# A nanobody at the glycine loop of a UPF0235 protein

A glycine, with no side chain to shield its backbone, lies in a short loop amid the charged helices of this site. The target is UPF0235 protein E6J17_04835 from the Terrabacteria group, possibly a single domain of it, and the binder is a nanobody.

Target: MTENEVRFAVRLTPRGGSDAVEGVVDGVLRARVAAPPVEGAANQALLRLLADELGVARRAVRLVAGAAGRQKLVVVEGMTPGEVLARWPGLRV

Starting nanobody: EVQLVESGGGLVQAGESLRLSCAASGSLAGAKSAGWYRQPPGKQREGVAAIYRDGLIWYAESVKGRFAISKANAKNTVYLQMNSLRPEDTAVYYCKVIVGDDEYWGQGTQVTVSS

The predicted pose of the binder on its target:
């Protein structure tokens, strides 16, 4: 079992028409999800999107902070900073 | 459930090549990712290479330019071509595949590189 974790900030736009990572701005990942910001639906859609993009199991991606706001702190288990940065250059990890 | 079996390890001299294979008991076409990890003697397991569903490939800096990962979906097999092997590449090599919410690992294959 690896103990590697990577933490990073995400700015999430709910009701964005589709689920997509939009890029990195000032070290922060920008993402949108179609789900509305109701009963955690947007948060769950975000975590699923990130797990799929990073190629990890859904349970490896967790929300650490920002459940109620657009600014999120996410942790990913089982990846190194290099692996995350290969997909999202410029992300502050 | 997916079972993974690695093969192709062995004892080689520095500078030689080996090709590792990871045969899966089920389809790899829908896997989120597939990769190779290694555990050197007395050290923690470390990532070596990964290939993702969208075709992105990652390599650890220590192996970049020497190792090549590939996936043959028709054979449900992931490969690691290891060229220009060095003594520090000595490790047990593990295959990992992510399918849905599940992480699967093989039992590992020993690679020993003598100087």
């Amino acid at each position: 079992m690896t103990e590697n974790e990577v933490r990073f900030a995400v700015r999430l736009t709910p009701r964005g028409g589709s689920d997509a990572v939009e890029g990195v701005v000032d070290g922060v990942l920008r993402a949108r999800v179609a789900a509305p910001p109701v009963e955690g639906a947007a948060n769950q859609a975000l975590l699923r999107l990130l797990a799929d993009e990073l190629g990890v199991a859904r349970r490896a991606v967790r929300l650490v902070a920002g459940a109620a706001g657009r600014q999120k702190l996410v942790v990913v288990e089982g990846m190194t900073p290099g692996e995350v940065l290969a997909r999202w250059p410029g992300l502050r990890v | 459930e997916v079972q993974l079996v690695e093969s192709g390890g062995g004892l080689v001299q520095a500078g030689e090549s080996l090709r590792l294979s990871c045969a899966a008991s089920g389809s790899l076409a829908g896997a989120k990712s597939a990769g190779w990890y290694r555990q050197p003697p007395g050290k923690q397991r470390e990532g070596v290479a990964a290939i993702y569903r969208d075709g992105l490939i990652w390599y650890a800096e220590s192996v970049k330019g020497r190792f090549a990962i590939s996936k043959a979906n028709a054979k449900n097999t992931v490969y690691l071509q290891m060229n220009s092997l060095r003594p520090e590449d000595t490790a047990v090599y593990y295959c990992k595949v992510i399918v849905g919410d599940d992480e699967y690992w093989g039992q590992g294959t020993q690679v020993t590189v003598s100087s």

Every structure and outcome here is computed, and none comes from an experiment. Each candidate is compared with its parent, the best design so far. Numbering is sequential along each chain rather than by an antibody scheme, and residues belong to the nanobody unless marked as the target's.

## CDR contacts along the charged rim

Problem: K32 in CDR1 forms a salt bridge with target D52, hydrogen-bonds to the backbone of target V56, and lies against target G55 and near target R48. Is the nanobody predicted to bind worse after K32W?

Solution: Yes, far worse. The model cannot place the candidate reliably, so the parent stays. Tryptophan's large, rigid ring probably fits poorly in this polar spot.

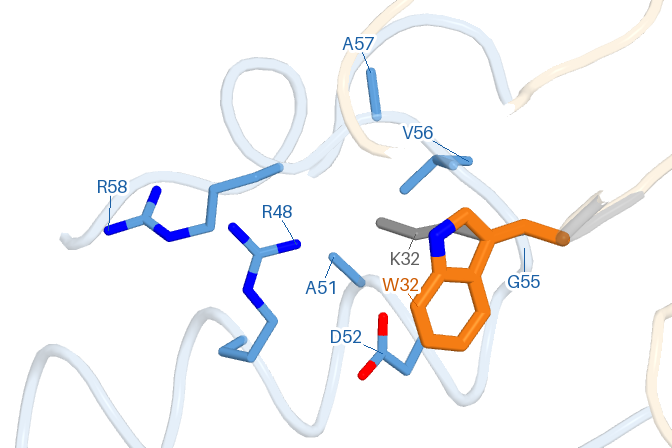
K32W laid onto the parent's pose near target R48, D52, G55 and V56, with the old side chain gray, the new one orange and the target blue. These views use one predicted model apiece and draw its polar contacts as dashes; a bond that most other predictions lack is treated as absent in the text.

Problem: D101 in CDR3 pairs with target R48, rests against target R58 and makes a backbone hydrogen bond to target R59. What does D101S do to predicted binding strength?

Solution: It falls sharply, no dependable pose emerges, and D101 stays. Serine is polar but neutral, so this arginine-rich patch probably misses the negative charge.

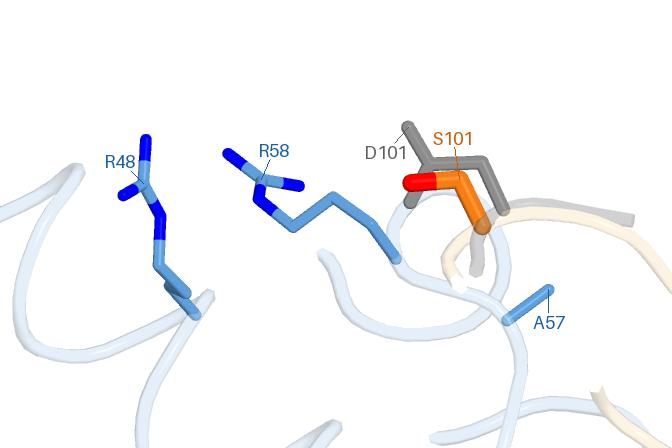
D101S beside target R48, A57 and R58.

Problem: Y52 in CDR2 rests on target L54 and G55, while D102 in CDR3 only grazes target R59. Do Y52F and D102F together favour or disfavour the modelled complex?

Solution: They strongly disfavour it, leaving the pose uncertain, and neither is kept. One swap removes a hydroxyl and the other an acid near an arginine; either could be responsible.

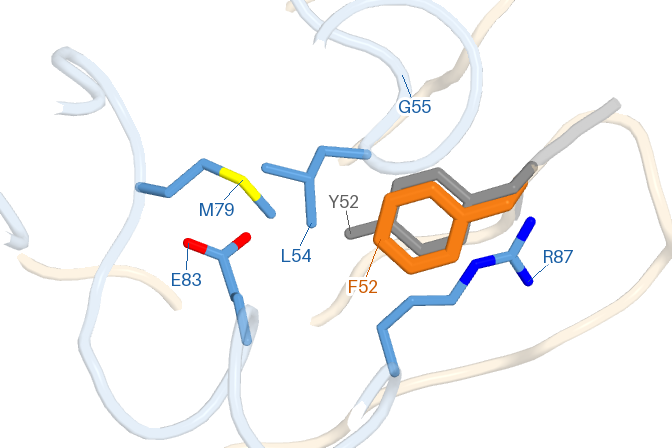
Y52F among target L54, G55, E83 and R87.

Problem: E103 in CDR3 makes only fleeting contact with target R59. Would E103D be expected to help or hinder the nanobody's hold on the target?

Solution: It is predicted to hinder it greatly, with no trustworthy placement, so E103 stays. The charge is unchanged, and so faint a contact does not explain the loss. The shorter side chain may lack reach or alter the loop's shape.

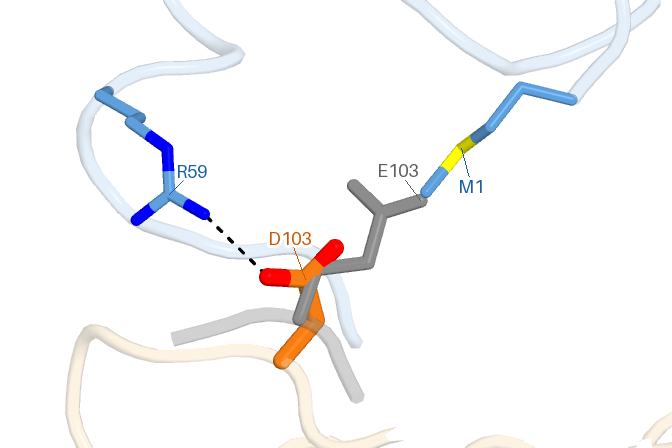
E103D near target M1 and R59.

Problem: Y52 lies on target L54 and G55, and D101 engages target R48, R58 and R59. Sort Y52D with D101L by prediction: stronger binder, weaker binder or no change.

Solution: A far weaker binder, with an unresolved pose, and it is dropped. Losing the acid at 101 fits the D101S result, but replacing a ring with a charge beside the target's leucine may also cost.

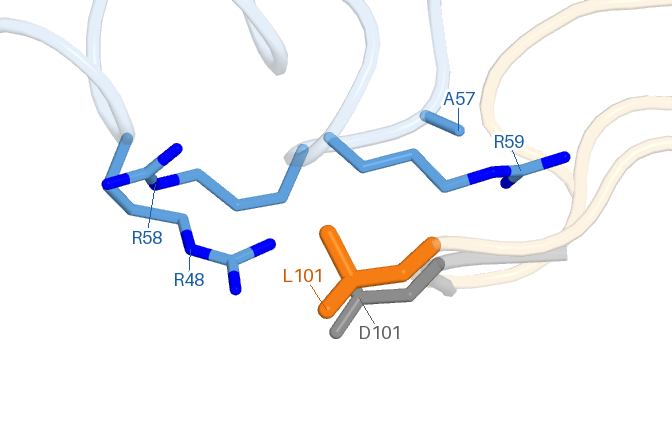
D101L laid onto the parent's pose beside target R48, R58 and R59.

## The glycine loop and its CDR2 flank

Problem: I98 in CDR3 sits against target G55 and V56. Does predicted binding survive I98V intact?

Solution: Yes, and it improves, making this candidate the parent. V98 touches the same residues, framework Q44 gains a hydrogen bond to target E3, and Y52 loses touch with target G55. Valine keeps the branched, nonpolar shape with one carbon fewer, which may let the nanobody settle more comfortably against the loop.

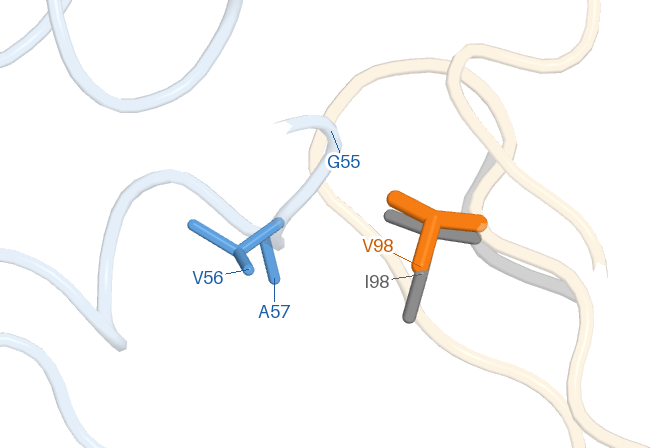
I98V against target G55, V56 and A57.

Problem: Y52 now rests only on target L54. Is the nanobody predicted to bind worse after Y52W?

Solution: No, about the same, so the parent keeps Y52. W52 hydrogen-bonds to the backbone of target L54 and lies against target E83, while L56 reaches target A86. The bond from Q44 to target E3 disappears, so gains and losses may cancel.

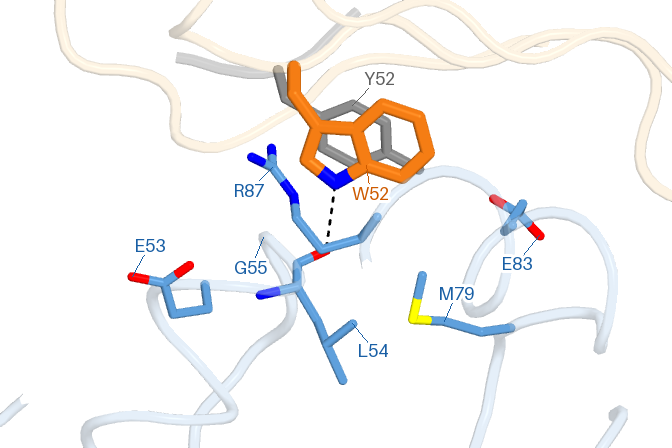
Y52W among target L54, G55, E83 and R87.

Problem: In CDR2, L56 leans on target R87, and W58 covers target G82 and E83. What is the impact of L56Q with W58K on predicted binding strength?

Solution: It drops steeply, the model finds no convincing arrangement, and both swaps are discarded. Lysine might seem a match for the target's glutamate, but the pair replaces nonpolar cover on this helix with flexible polar chains. Their separate effects are unknown.

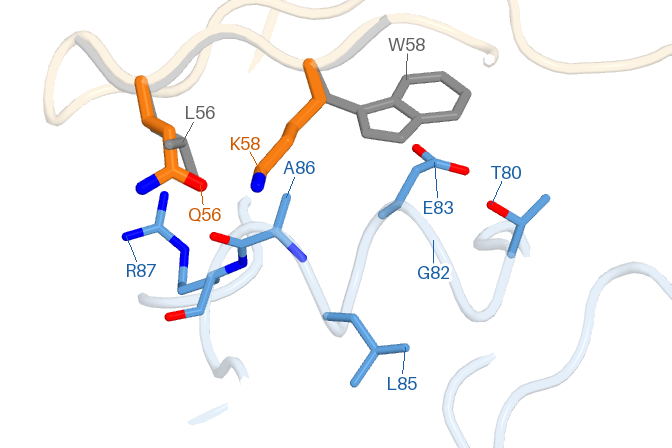
L56Q and W58K laid onto the parent's pose along target G82, E83, A86 and R87.

Problem: V98 contacts target G55 and V56. Is complex formation predicted to be favoured or disfavoured by V98L?

Solution: Heavily disfavoured, with no settled pose, so V98 stays. Leucine is the same size as the tolerated isoleucine, which points to shape. Valine and isoleucine branch right next to the backbone, whereas leucine branches farther out and may crowd the target's loop.

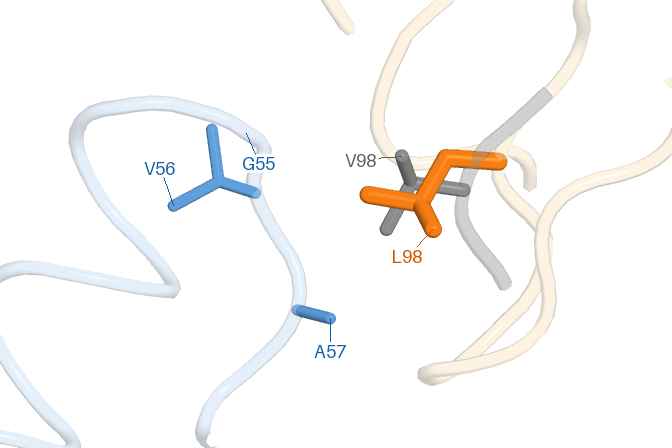
V98L facing target G55, V56 and A57.

Problem: Y52 touches target L54, and D54 in CDR2 forms a salt bridge with target R87. With Y52P and D54N, would the modelled nanobody be a better or a poorer partner for the target?

Solution: A far poorer one; the placement becomes unreliable and the parent stands. Proline removes the aromatic ring and may distort CDR2, while asparagine cannot form the salt bridge. Either could account for the result.

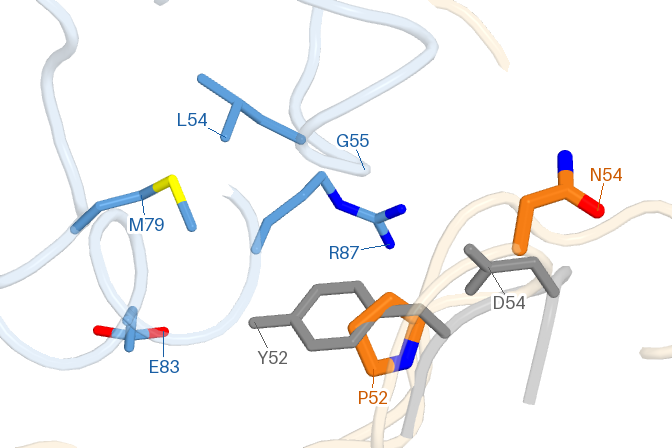
Y52P and D54N laid onto the parent's pose near target L54, E83 and R87.

Problem: V98 meets target G55 and V56, while D101 rests on target R58 and makes a backbone hydrogen bond to target R59. Where does the prediction put V98T with D101V: stronger, weaker or unchanged?

Solution: Much weaker, with no credible pose, and neither swap is retained. Threonine keeps valine's shape but adds polarity to a nonpolar contact. The acid at 101 is also gone again, so threonine cannot be judged alone.

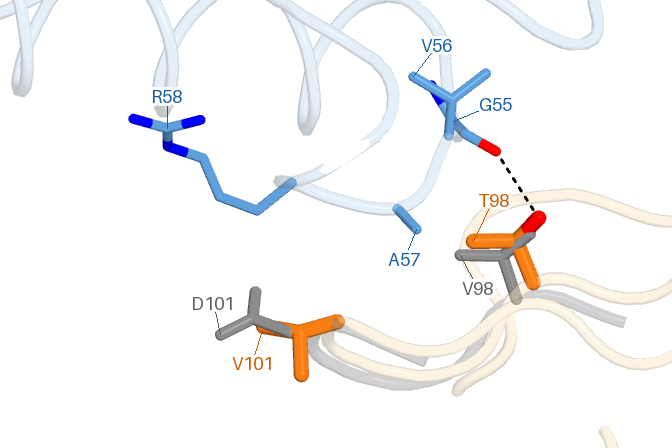
V98T and D101V beside target G55, V56, A57 and R58.

Problem: K32 pairs with target D52 and contacts target G55 and V56, and Y52 rests on target L54. Does expected binding come through K32V with Y52F intact?

Solution: No, it weakens greatly, the pose is left in doubt, and the parent stays. Both swaps strip a hydrogen-bonding group from a side chain, which may matter beside exposed target backbone. Y52F has been tried only in pairs, so its share is unclear.

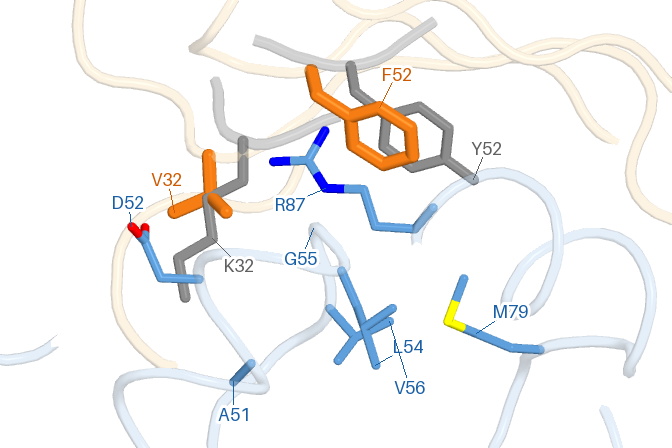
K32V and Y52F around target D52, L54, G55 and V56.

## Between the loop and the target's E83 helix

Problem: S33 in CDR1 touches target G55 and hydrogen-bonds to its backbone, while A50 in CDR2 has no consistent target contact. Is the nanobody predicted to bind worse after S33R with A50H?

Solution: No, it binds better in the model and becomes the parent. R33 keeps serine's contacts, and H50 lies against target E83 and hydrogen-bonds to it. Y52 reaches target R87 and W58 reaches target A86, although Q44 loses its bond to target E3 and K32 sits close to the like charge of target R48. Histidine plausibly fills an unused space, but neither swap can be credited alone.

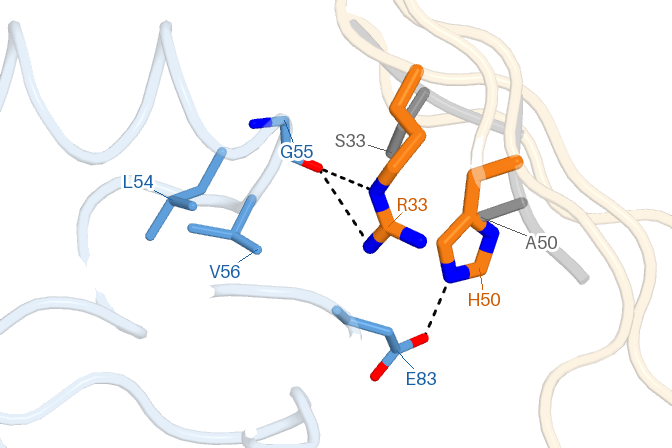
S33R and A50H beside target L54, G55, V56 and E83.

Problem: H50 touches and hydrogen-bonds to target E83. How does H50E affect computed binding strength?

Solution: It decreases greatly, and H50 stays. E50 still touches target E83, but now sets one negative charge against another. R33 gains a salt bridge to that same glutamate, which apparently cannot offset the repulsion and the lost hydrogen bond.

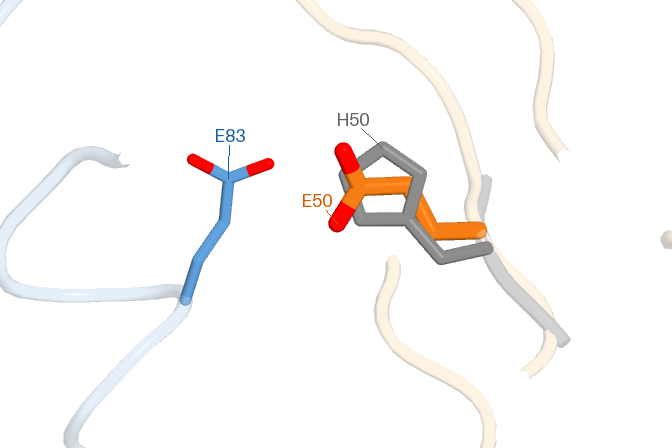
H50E next to target E83.

Problem: Y52 lies on target L54 and R87, and W58 on target E83 and A86. Do Y52M and W58V together favour or disfavour the predicted complex?

Solution: They disfavour it strongly and are dropped. V58 keeps the same neighbours, but M52 touches only target L54. R33 trades its bond to the backbone of target G55 for a salt bridge with target E83. The smaller side chains probably cover the helix less well than the rings, though their effects cannot be separated.

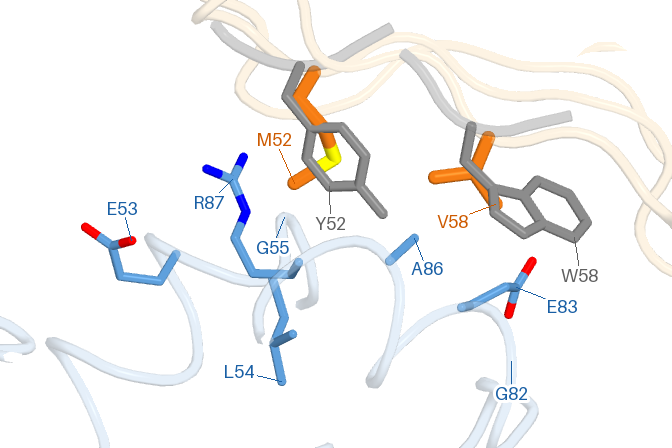
Y52M and W58V near target L54, E83, A86 and R87.

Problem: K32 pairs with target D52, contacts target G55 and V56, and sits near target R48; Y52 rests on target L54 and R87. Would K32N with Y52W be expected to tighten or loosen the nanobody's grip on the target?

Solution: The predicted grip tightens, and both swaps pass into the new parent. N32 hydrogen-bonds to the backbone of target D52. W52 keeps tyrosine's neighbours, and both it and R33 gain hydrogen bonds to the backbone of target L54. Lysine's salt bridge is thus dispensable here, perhaps because asparagine stays polar without repelling target R48. This pair alone does not show which swap helps.

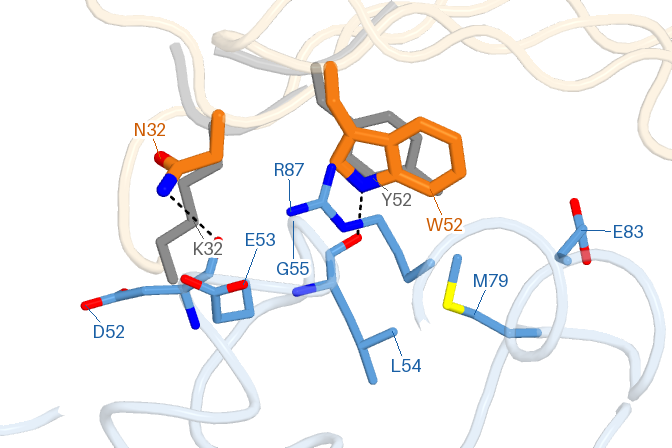
K32N and Y52W around target D52, L54, G55 and R87.

Problem: W52 lies against target L54 and R87 and hydrogen-bonds to the leucine's backbone. Sort W52Y by prediction: stronger binder, weaker binder or no change.

Solution: A weaker binder, so W52 stays. Tyrosine touches the same residues but loses the backbone bond, which the ring NH of tryptophan probably supplies. Since Y52W made little difference in an earlier parent, its value seems to depend on the surrounding residues.

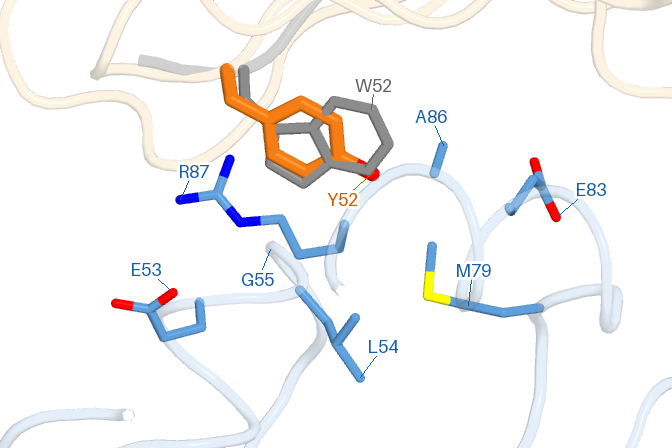
W52Y among target L54, G55, E83 and R87.

## What the target wants

The best design carries K32N, S33R, A50H, Y52W and I98V. It is predicted to bind far better than the starting nanobody, with a confidently modelled interface.

Final nanobody: EVQLVESGGGLVQAGESLRLSCAASGSLAGANRAGWYRQPPGKQREGVAHIWRDGLIWYAESVKGRFAISKANAKNTVYLQMNSLRPEDTAVYYCKVVVGDDEYWGQGTQVTVSS

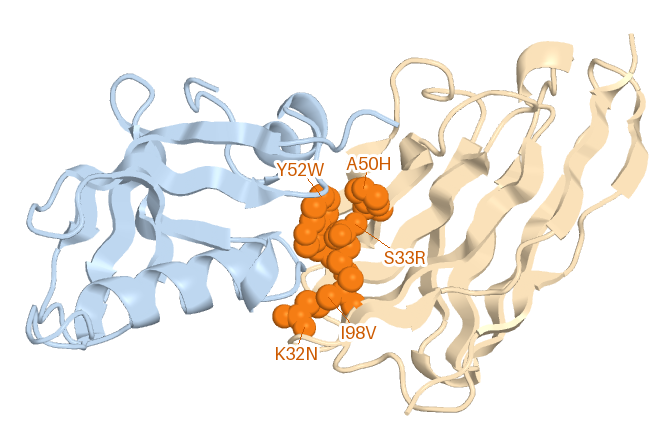
The final complex, with the target pale blue, the nanobody pale orange and the side chains that differ from the start as orange spheres.

Along the target's backbone from D52 to G55, the predictions favour hydrogen-bonding partners, supplied by N32, R33 and W52. Against target G55 and V56, they favour a compact, nonpolar side chain at 98 that branches near the backbone, with valine ahead of isoleucine.

On the target helix bearing E83, A86 and R87, the favoured design offers H50 as a hydrogen-bonding partner, W52, L56 and W58 as cover, and D54 as a counter-charge to the arginine. Support for 54, 56 and 58 comes only from paired swaps. At the target's basic patch, the predictions favour keeping D101 and E103, which in the final model form salt bridges with target R48 and R59, respectively.

The predictions argue against an acid at 50, a neutral residue at 101, a shorter acid at 103, leucine at 98 and tryptophan at 32. Less firmly, they also discourage giving up the aromatic rings of CDR2.